The target was a response regulator receiver from Niastella.

Target sequence: MVEVKSDEHTKYPKIILHIDDDQDDRYLVRKVIDNIDPSIVLREAQDGKKAIDFLNQARLFGDLPCLIILDLNMPVMDGYDTYKGISKDEVFSSIPIVIFTTSRDENELKYWEDKNIEIVSKPASFEEFTMSVKRILGYFSPVKNK

Starting minibinder: SEEEAYKEAKRKERREQARKIKAGELPDAEVVFIYKNARHLIEDEGVDDPVLIALYPIAEKAYKIIMARVKRENQ

Here is the predicted structure of the unmutated complex.
Amino acid sequence: MVEVKSDEHTKYPKIILHIDDDQDDRYLVRKVIDNIDPSIVLREAQDGKKAIDFLNQARLFGDLPCLIILDLNMPVMDGYDTYKGISKDEVFSSIPIVIFTTSRDENELKYWEDKNIEIVSKPASFEEFTMSVKRILGYFSPVKNK
Amino acid sequence: SEEEAYKEAKRKERREQARKIKAGELPDAEVVFIYKNARHLIEDEGVDDPVLIALYPIAEKAYKIIMARVKRENQ
Repeated sequence: MVEVKSDEHTKYPKIILHIDDDQDDRYLVRKVIDNIDPSIVLREAQDGKKAIDFLNQARLFGDLPCLIILDLNMPVMDGYDTYKGISKDEVFSSIPIVIFTTSRDENELKYWEDKNIEIVSKPASFEEFTMSVKRILGYFSPVKNK
Repeated sequence: SEEEAYKEAKRKERREQARKIKAGELPDAEVVFIYKNARHLIEDEGVDDPVLIALYPIAEKAYKIIMARVKRENQ
């Protein structure tokens, strides 16, 4: 009898939650991540409310993301309110958050830097966009190789 | 004249993008990126460079084909 050994496969692929209301940005991030590391499971949320709903479900089933990529400019529940909702929760607050946004406003950059949250502006070239996504994916690494 | 050199370098880049899109030489994701960036520059920032304006409909046509395919694949 071939036994299904689900417990021996408890190390699931990396789950990343991308929160962005822009269909094209969700497509671009997905295609770039798939090209870089197709083993990553990318979950998408169109706004902060849907993101919180996803996180609540993931907590129940033990499928929490290991990284959240968060856009700031979203309808319904913007990135600031979404961050606040995540950061207040004892479980969700431990998930790394990287801000990936079109904003180049210096006050916004300083706001997130003062919180020690990585903020990455969406660049103007595809080559730089790809490199930014690679940098964001490396944020989860707890030990940096020299 | 440094500003004109920068603008001409951007025009050269945009002409090459247009050529590659017409020839089918770019990955779909890069075409979507080019379209989104051109749309943003024209519609949101008011950039009126004639090469950018010419690039936009070329990129838009390819973008629509790509997204129609994505929509079918999601069904």

All structures, and all verdicts on whether a mutation strengthened, weakened or maintained binding, came from computation rather than measurement.

## Candidate 1

A29I+E30W+N37I+I66V greatly underperformed the parent, the starting design, in silico. In the parent, A29 and E30 of the binder's second helix lay against target F126, while N37 and I66 only grazed target A124 and Y27, respectively. Larger side chains may have crowded F126, but no reliable binding pose emerged to show this.

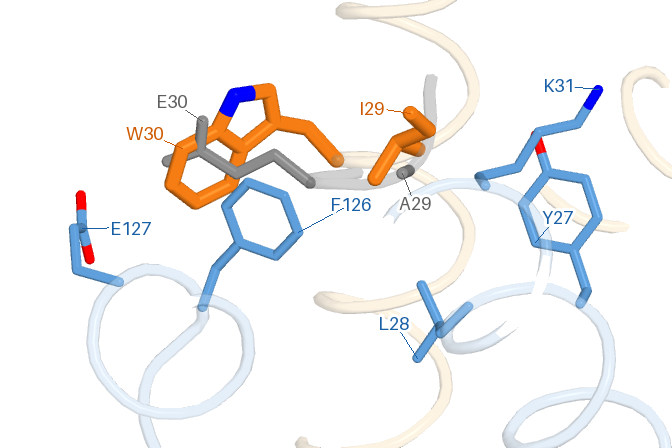
A29I+E30W near target Y27, L28, K31 and F126, with old side chains gray, new ones orange and target residues blue. The close-ups each come from a single predicted structure, whose polar contacts are dashed; the text counts only contacts that most of the models share.

## Candidate 2

E30R+F33Y was predicted to be highly deleterious, and the complex could not be modelled with confidence. Binder F33 had nestled among target L28, A124, S125, F126 and F129. Either a hydroxyl in this largely nonpolar site or the charge reversal beside F126 could have been responsible.

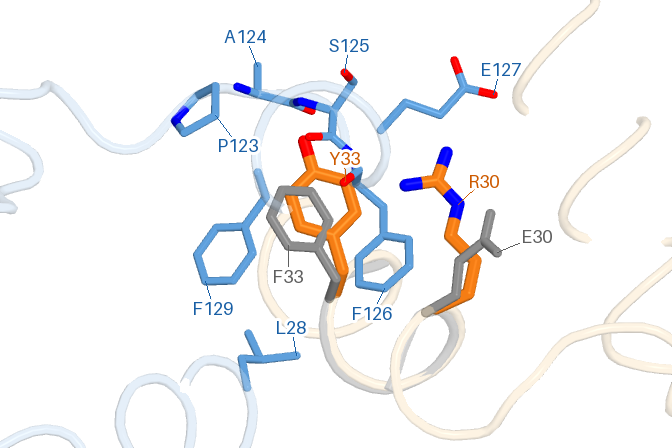
E30R+F33Y, overlaid on the parent's pose, near target L28, A124, F126 and F129.

## Candidate 3

D28M+K36G was expected to hurt severely, again leaving the pose uncertain. Binder D28 had merely brushed target Y27, but K36 had formed salt bridges with target D22 and D25. Glycine could supply no such charge and tends to destabilize helices, making it the likelier culprit.

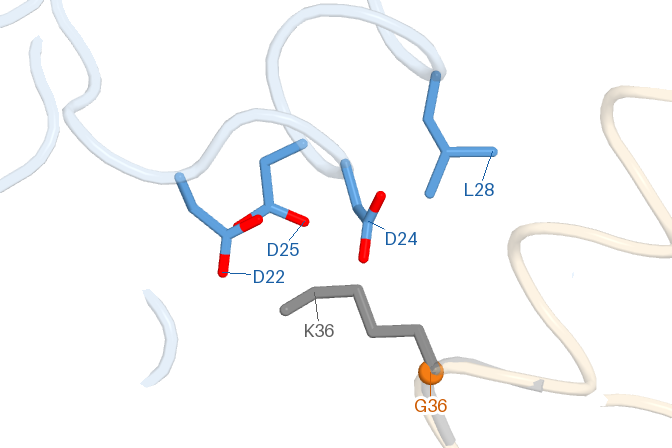
K36G, overlaid on the parent's pose, near target D22, D24 and D25.

## Candidate 4

A29S+E30P fell far below the parent in silico and gave no dependable pose. Both original residues had touched target F126. Serine added polarity beside that ring, and proline, lacking a backbone amide hydrogen, may have distorted the binder's helix.

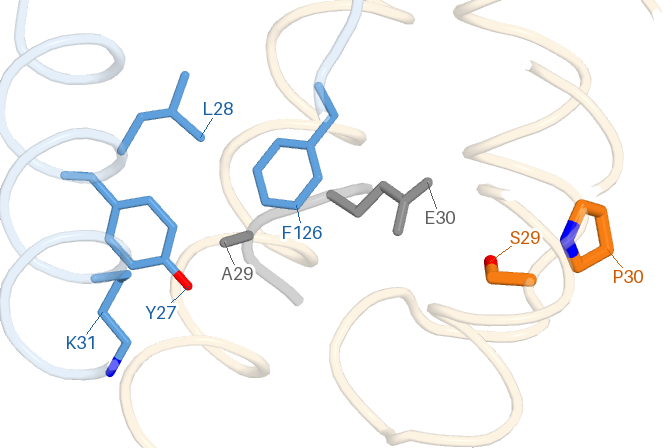
A29S+E30P, overlaid on the parent's pose, near target L28, K31 and F126.

## Candidate 5

E30K+V32E+Y63K+M67L was predicted to be very harmful. Binder V32 had rested on target Y27 and L28, M67 on Y27, and Y63 had hydrogen-bonded to target D24. Placing a charge at the nonpolar position 32 was plausibly costly, but with no credible pose the mutations could not be disentangled.

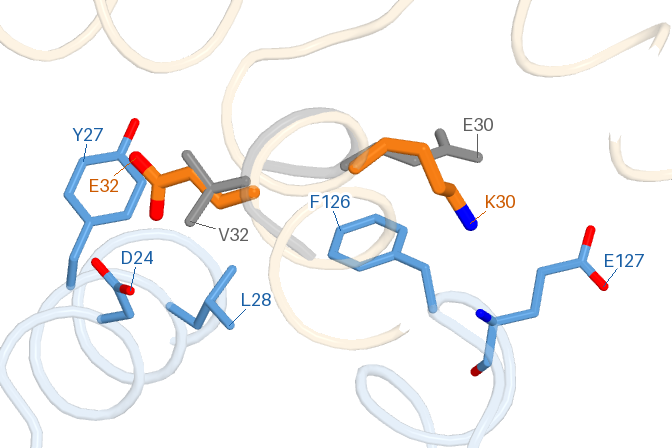
E30K+V32E, overlaid on the parent's pose, near target Y27, L28 and F126.

## Candidate 6

A29S+F33W+K36R+I66V underperformed in silico. S29, W33 and V66 kept their predecessors' target partners. R36 retained the salt bridge to target D25 but not to D22, which paired with binder R39 instead, while binder Y63 gained a hydrogen bond to target Q23. Contacts this similar left the decline without a clear cause.

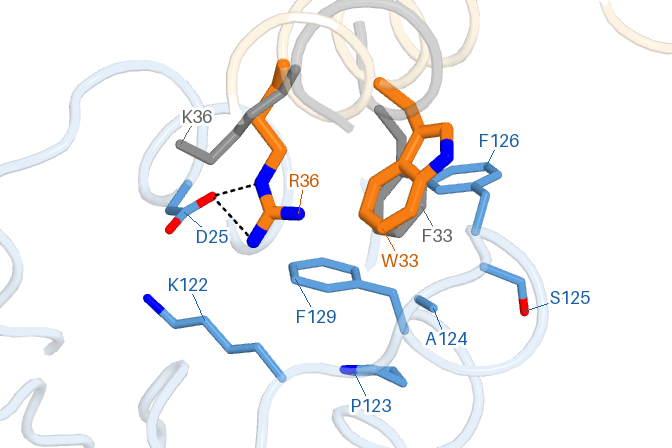
F33W+K36R near target D25, A124, F126 and F129.

## Candidate 7

F33M+K36R was expected to hurt. M33 reached the same target residues as phenylalanine, and R36 again ceded target D22 to binder R39. Binder N37 gained a hydrogen bond to the backbone of target A124. The site may have preferred a rigid phenyl ring to flexible methionine, or lysine to arginine.

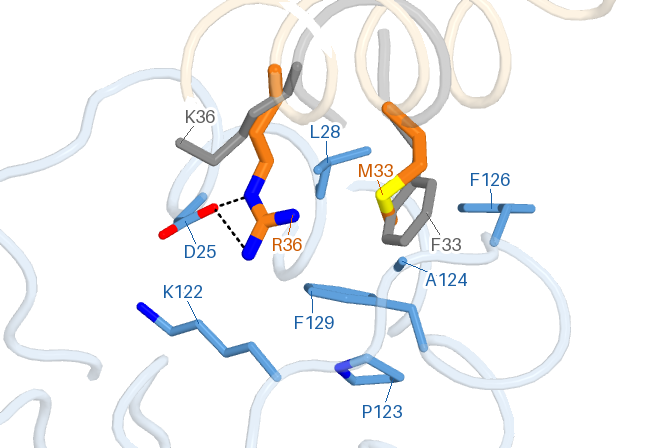
F33M+K36R near target D25, L28, F126 and F129.

## Candidate 8

D28S+K36I was predicted to be deleterious, so the starting design remained the parent. S28 stayed at the fringe of target Y27. I36 leaned on target D24 and L28 but forfeited the salt bridges to D22 and D25, suggesting that nonpolar packing was a poor substitute for charge pairing here.

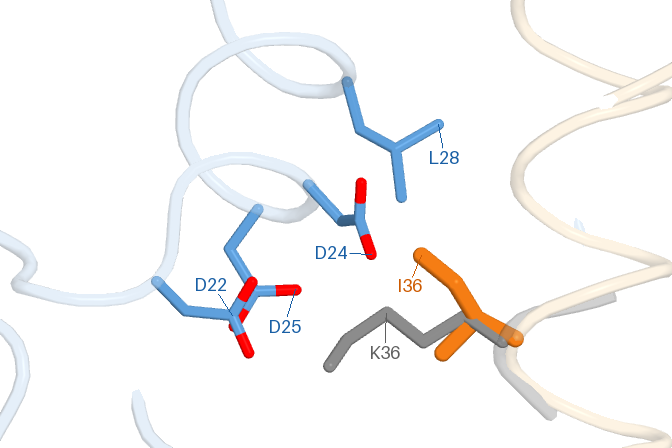
K36I near target D22, D24, D25 and L28.

## Candidate 9

A29V+Y35W outperformed the parent in silico and replaced it. Whereas alanine had touched only target F126, V29 also reached Y27, L28 and K31. W35 settled against target D24, where tyrosine had made no lasting contact, and binder N37 hydrogen-bonded to the backbone of target A124. Fuller packing at either mutated position probably contributed.

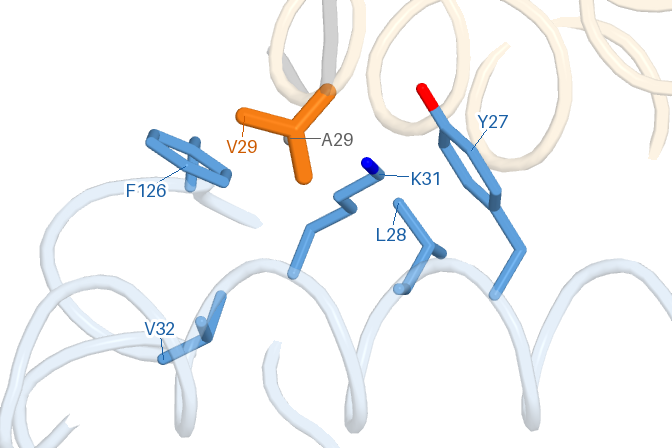
A29V near target Y27, L28, K31 and F126.

## Candidate 10

N37Q+P57K was predicted to be beneficial, and both mutations were carried forward. Q37 still lay against target A124 but lost the backbone hydrogen bond, and position 57 stayed clear of the target. The contacts did not explain the gain, although removing proline may have steadied the binder's third helix.

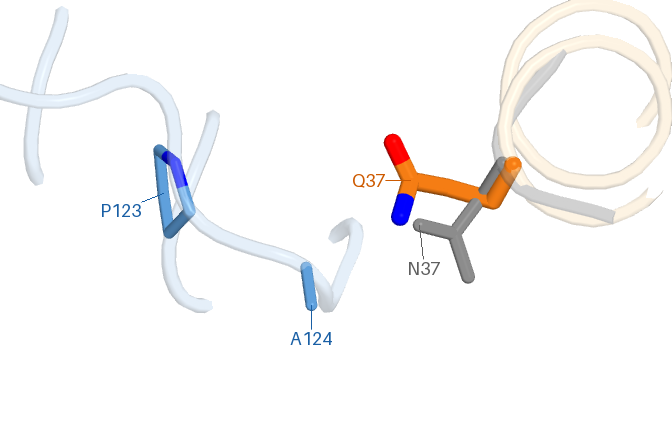
N37Q near target P123 and A124.

## Candidate 11

V29M+M67V was expected to hurt badly. M29 kept target K31 and F126 and reached target V32, but let go of Y27 and L28. The shorter V67 also lost target Y27. Both mutations thus withdrew packing from the same aromatic ring, a likely reason for the drop.

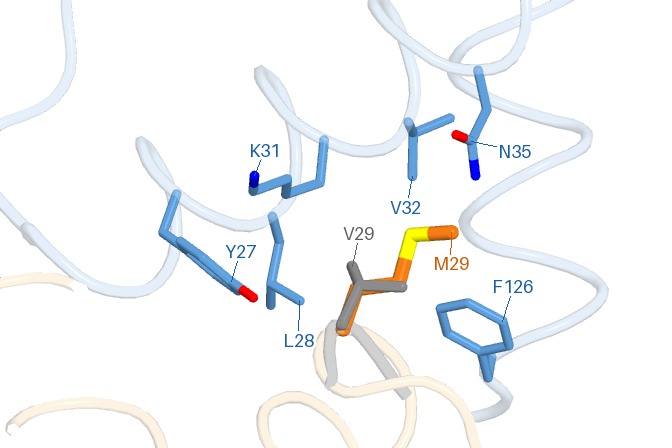
V29M near target Y27, L28, K31, V32 and F126.

## Candidate 12

Q37L+M67F underperformed the parent in silico. L37 preserved the contact with target A124, and F67 kept target Y27 while adding Q23. The contacts offered no explanation, and a broader footprint did not ensure better predicted binding.

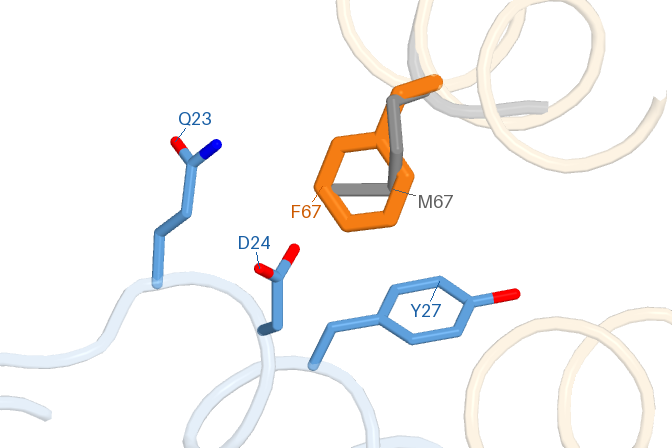
M67F near target Q23, D24 and Y27.

## Candidate 13

E30D+I66Y was predicted to be strongly deleterious and yielded no trustworthy pose. Aspartate kept the charge of E30 but shortened the side chain that had lain along target F126. Tyrosine added bulk where I66 had only skimmed target Y27. Either might have disturbed the fit.

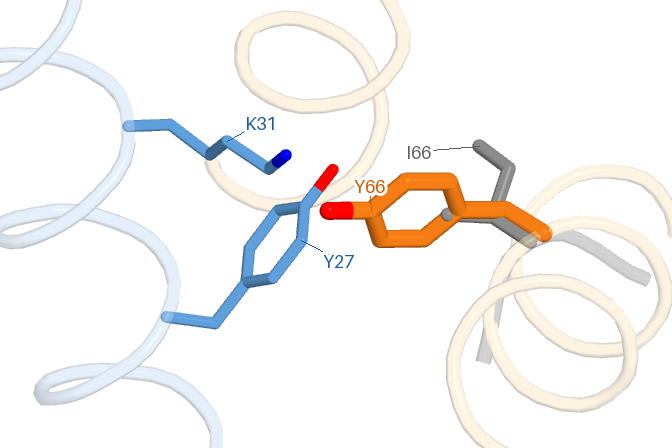
I66Y, overlaid on the parent's pose, near target Y27 and K31.

## Candidate 14

E16T+V29A+Q37R+K57P was predicted to be harmful. Back at alanine, position 29 held target K31 and F126 but lost Y27 and L28. R37 still met target A124, and positions 16 and 57 remained off the interface. The result was consistent with a benefit from V29 or K57, without isolating either.

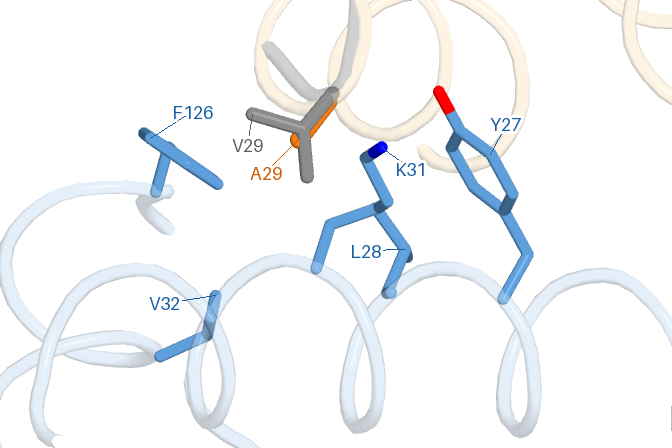
V29A near target Y27, L28, K31 and F126.

## Candidate 15

I66L+V70A underperformed by a wide margin in silico. Both positions on the binder's third helix lost touch with target Y27, and so did the unchanged V29. Trimming V70 may have loosened the whole nonpolar cluster around that ring.

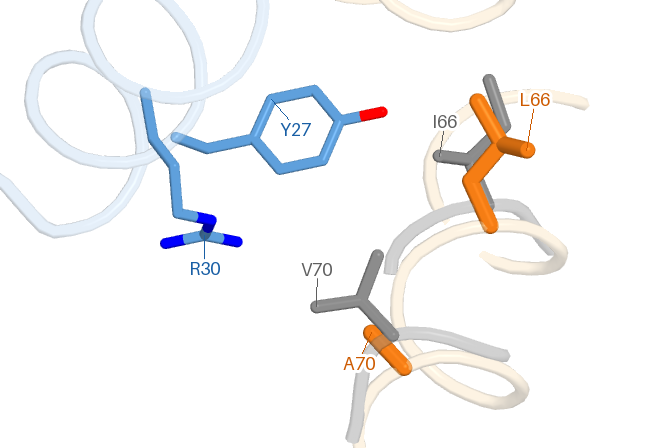
I66L+V70A near target Y27 and R30.

## Candidate 16

E30D+K36T was expected to hurt greatly. D30 still touched target F126, but T36 lost the salt bridges to target D22 and D25 and scarcely reached D24. Binder V29 slipped off target L28, and W35 off D24. New salt bridges from binder R39 to target D22 and D24 apparently could not compensate.

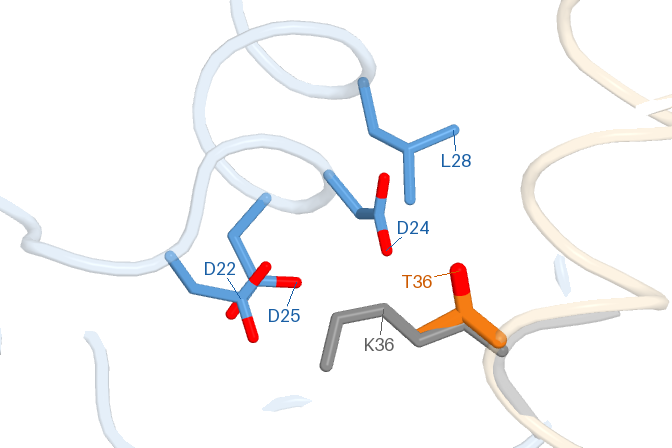
K36T near target D22, D24 and D25.

## Candidate 17

R14W+E16T+K20G+V51E was predicted to be helpful and became the parent. Neither the old nor the new residues, in the binder's first and third helices, made sustained contact with the target. An indirect effect through the fold or overall charge was possible, but the contacts gave no answer.

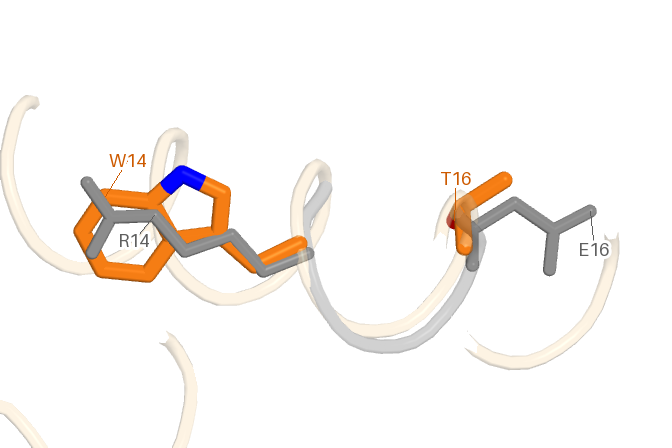
R14W+E16T, with no target residue near enough to be drawn.

## Candidate 18

F33Y+K36A greatly underperformed in silico. Y33 kept the phenylalanine's partners and added hydrogen bonds to the backbone of target P123 and S125. A36, however, lost the salt bridges, binder V29 left target L28, and Q37 left target A124. These losses seemed to outweigh both the hydrogen bonds and the pairing of binder R39 with target D22 and D24.

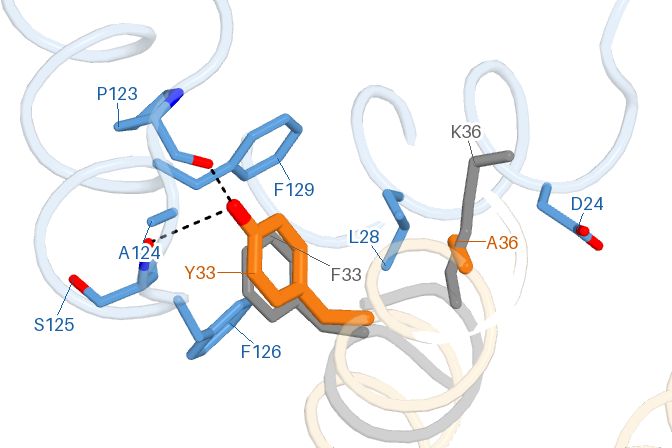
F33Y+K36A near target D24, P123, S125 and F126.

## Candidate 19

K36I+V70G was predicted to be severely harmful. I36 again traded salt bridges for packing against target D24 and L28, although binder R39 paired with D24. G70 lost target Y27, as did binder V29. The same pair of losses had accompanied V70A, suggesting that valine helped hold this cluster together.

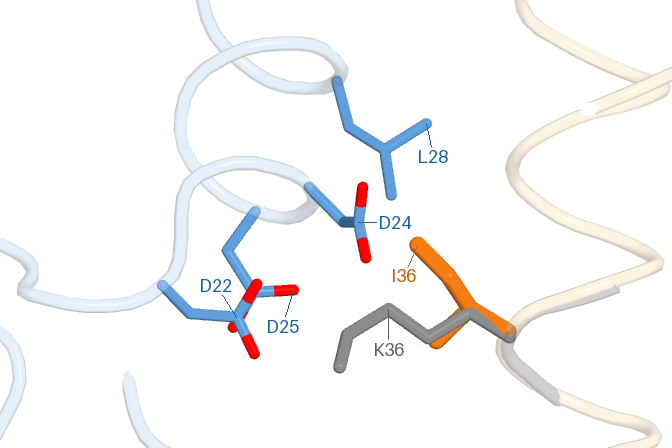
K36I near target D22, D24, D25 and L28.

## What the predictions favored

Candidate 17 was the best design overall. It carried R14W+E16T+K20G+A29V+Y35W+N37Q+V51E+P57K, far outperformed the starting design in silico and had a confidently modelled interface.

Final minibinder: SEEEAYKEAKRKEWRTQARGIKAGELPDVEVVFIWKQARHLIEDEGVDDPELIALYKIAEKAYKIIMARVKRENQ

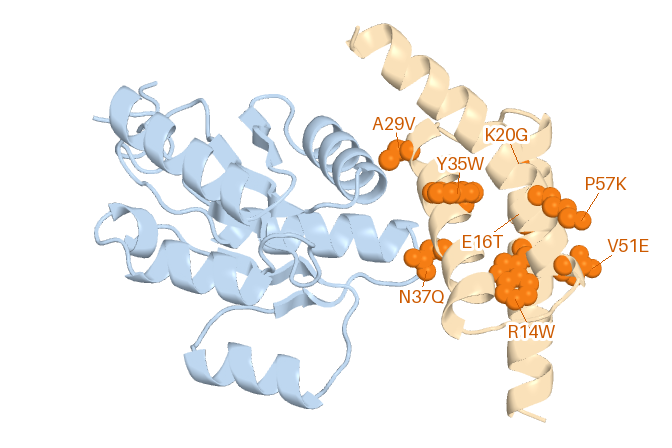
The final complex, with the target pale blue, the binder pale orange and side chains that differed from the start as orange spheres.

Because mutations always came in groups, the preferences at individual positions remained inferences. The predictions favored a nonpolar core, with binder F33 among target L28, A124, S125, F126 and F129, valines at binder positions 29 and 32 against target Y27 and L28, and M67 and V70 also covering Y27. At the target's acidic patch, they favored binder K36 bridging D22 and D25, with the aromatic W35 and hydrogen-bonding Y63 against D24. Binder E30 along target F126 and Q37 against target A124 completed the interface.

Every candidate that replaced binder E30, F33 or K36 underperformed in silico, even with conservative substitutions. The predictions also argued against shrinking the side chains around target Y27, lengthening V29 to methionine, and accepting extra peripheral contacts at the price of the lysine's salt bridges.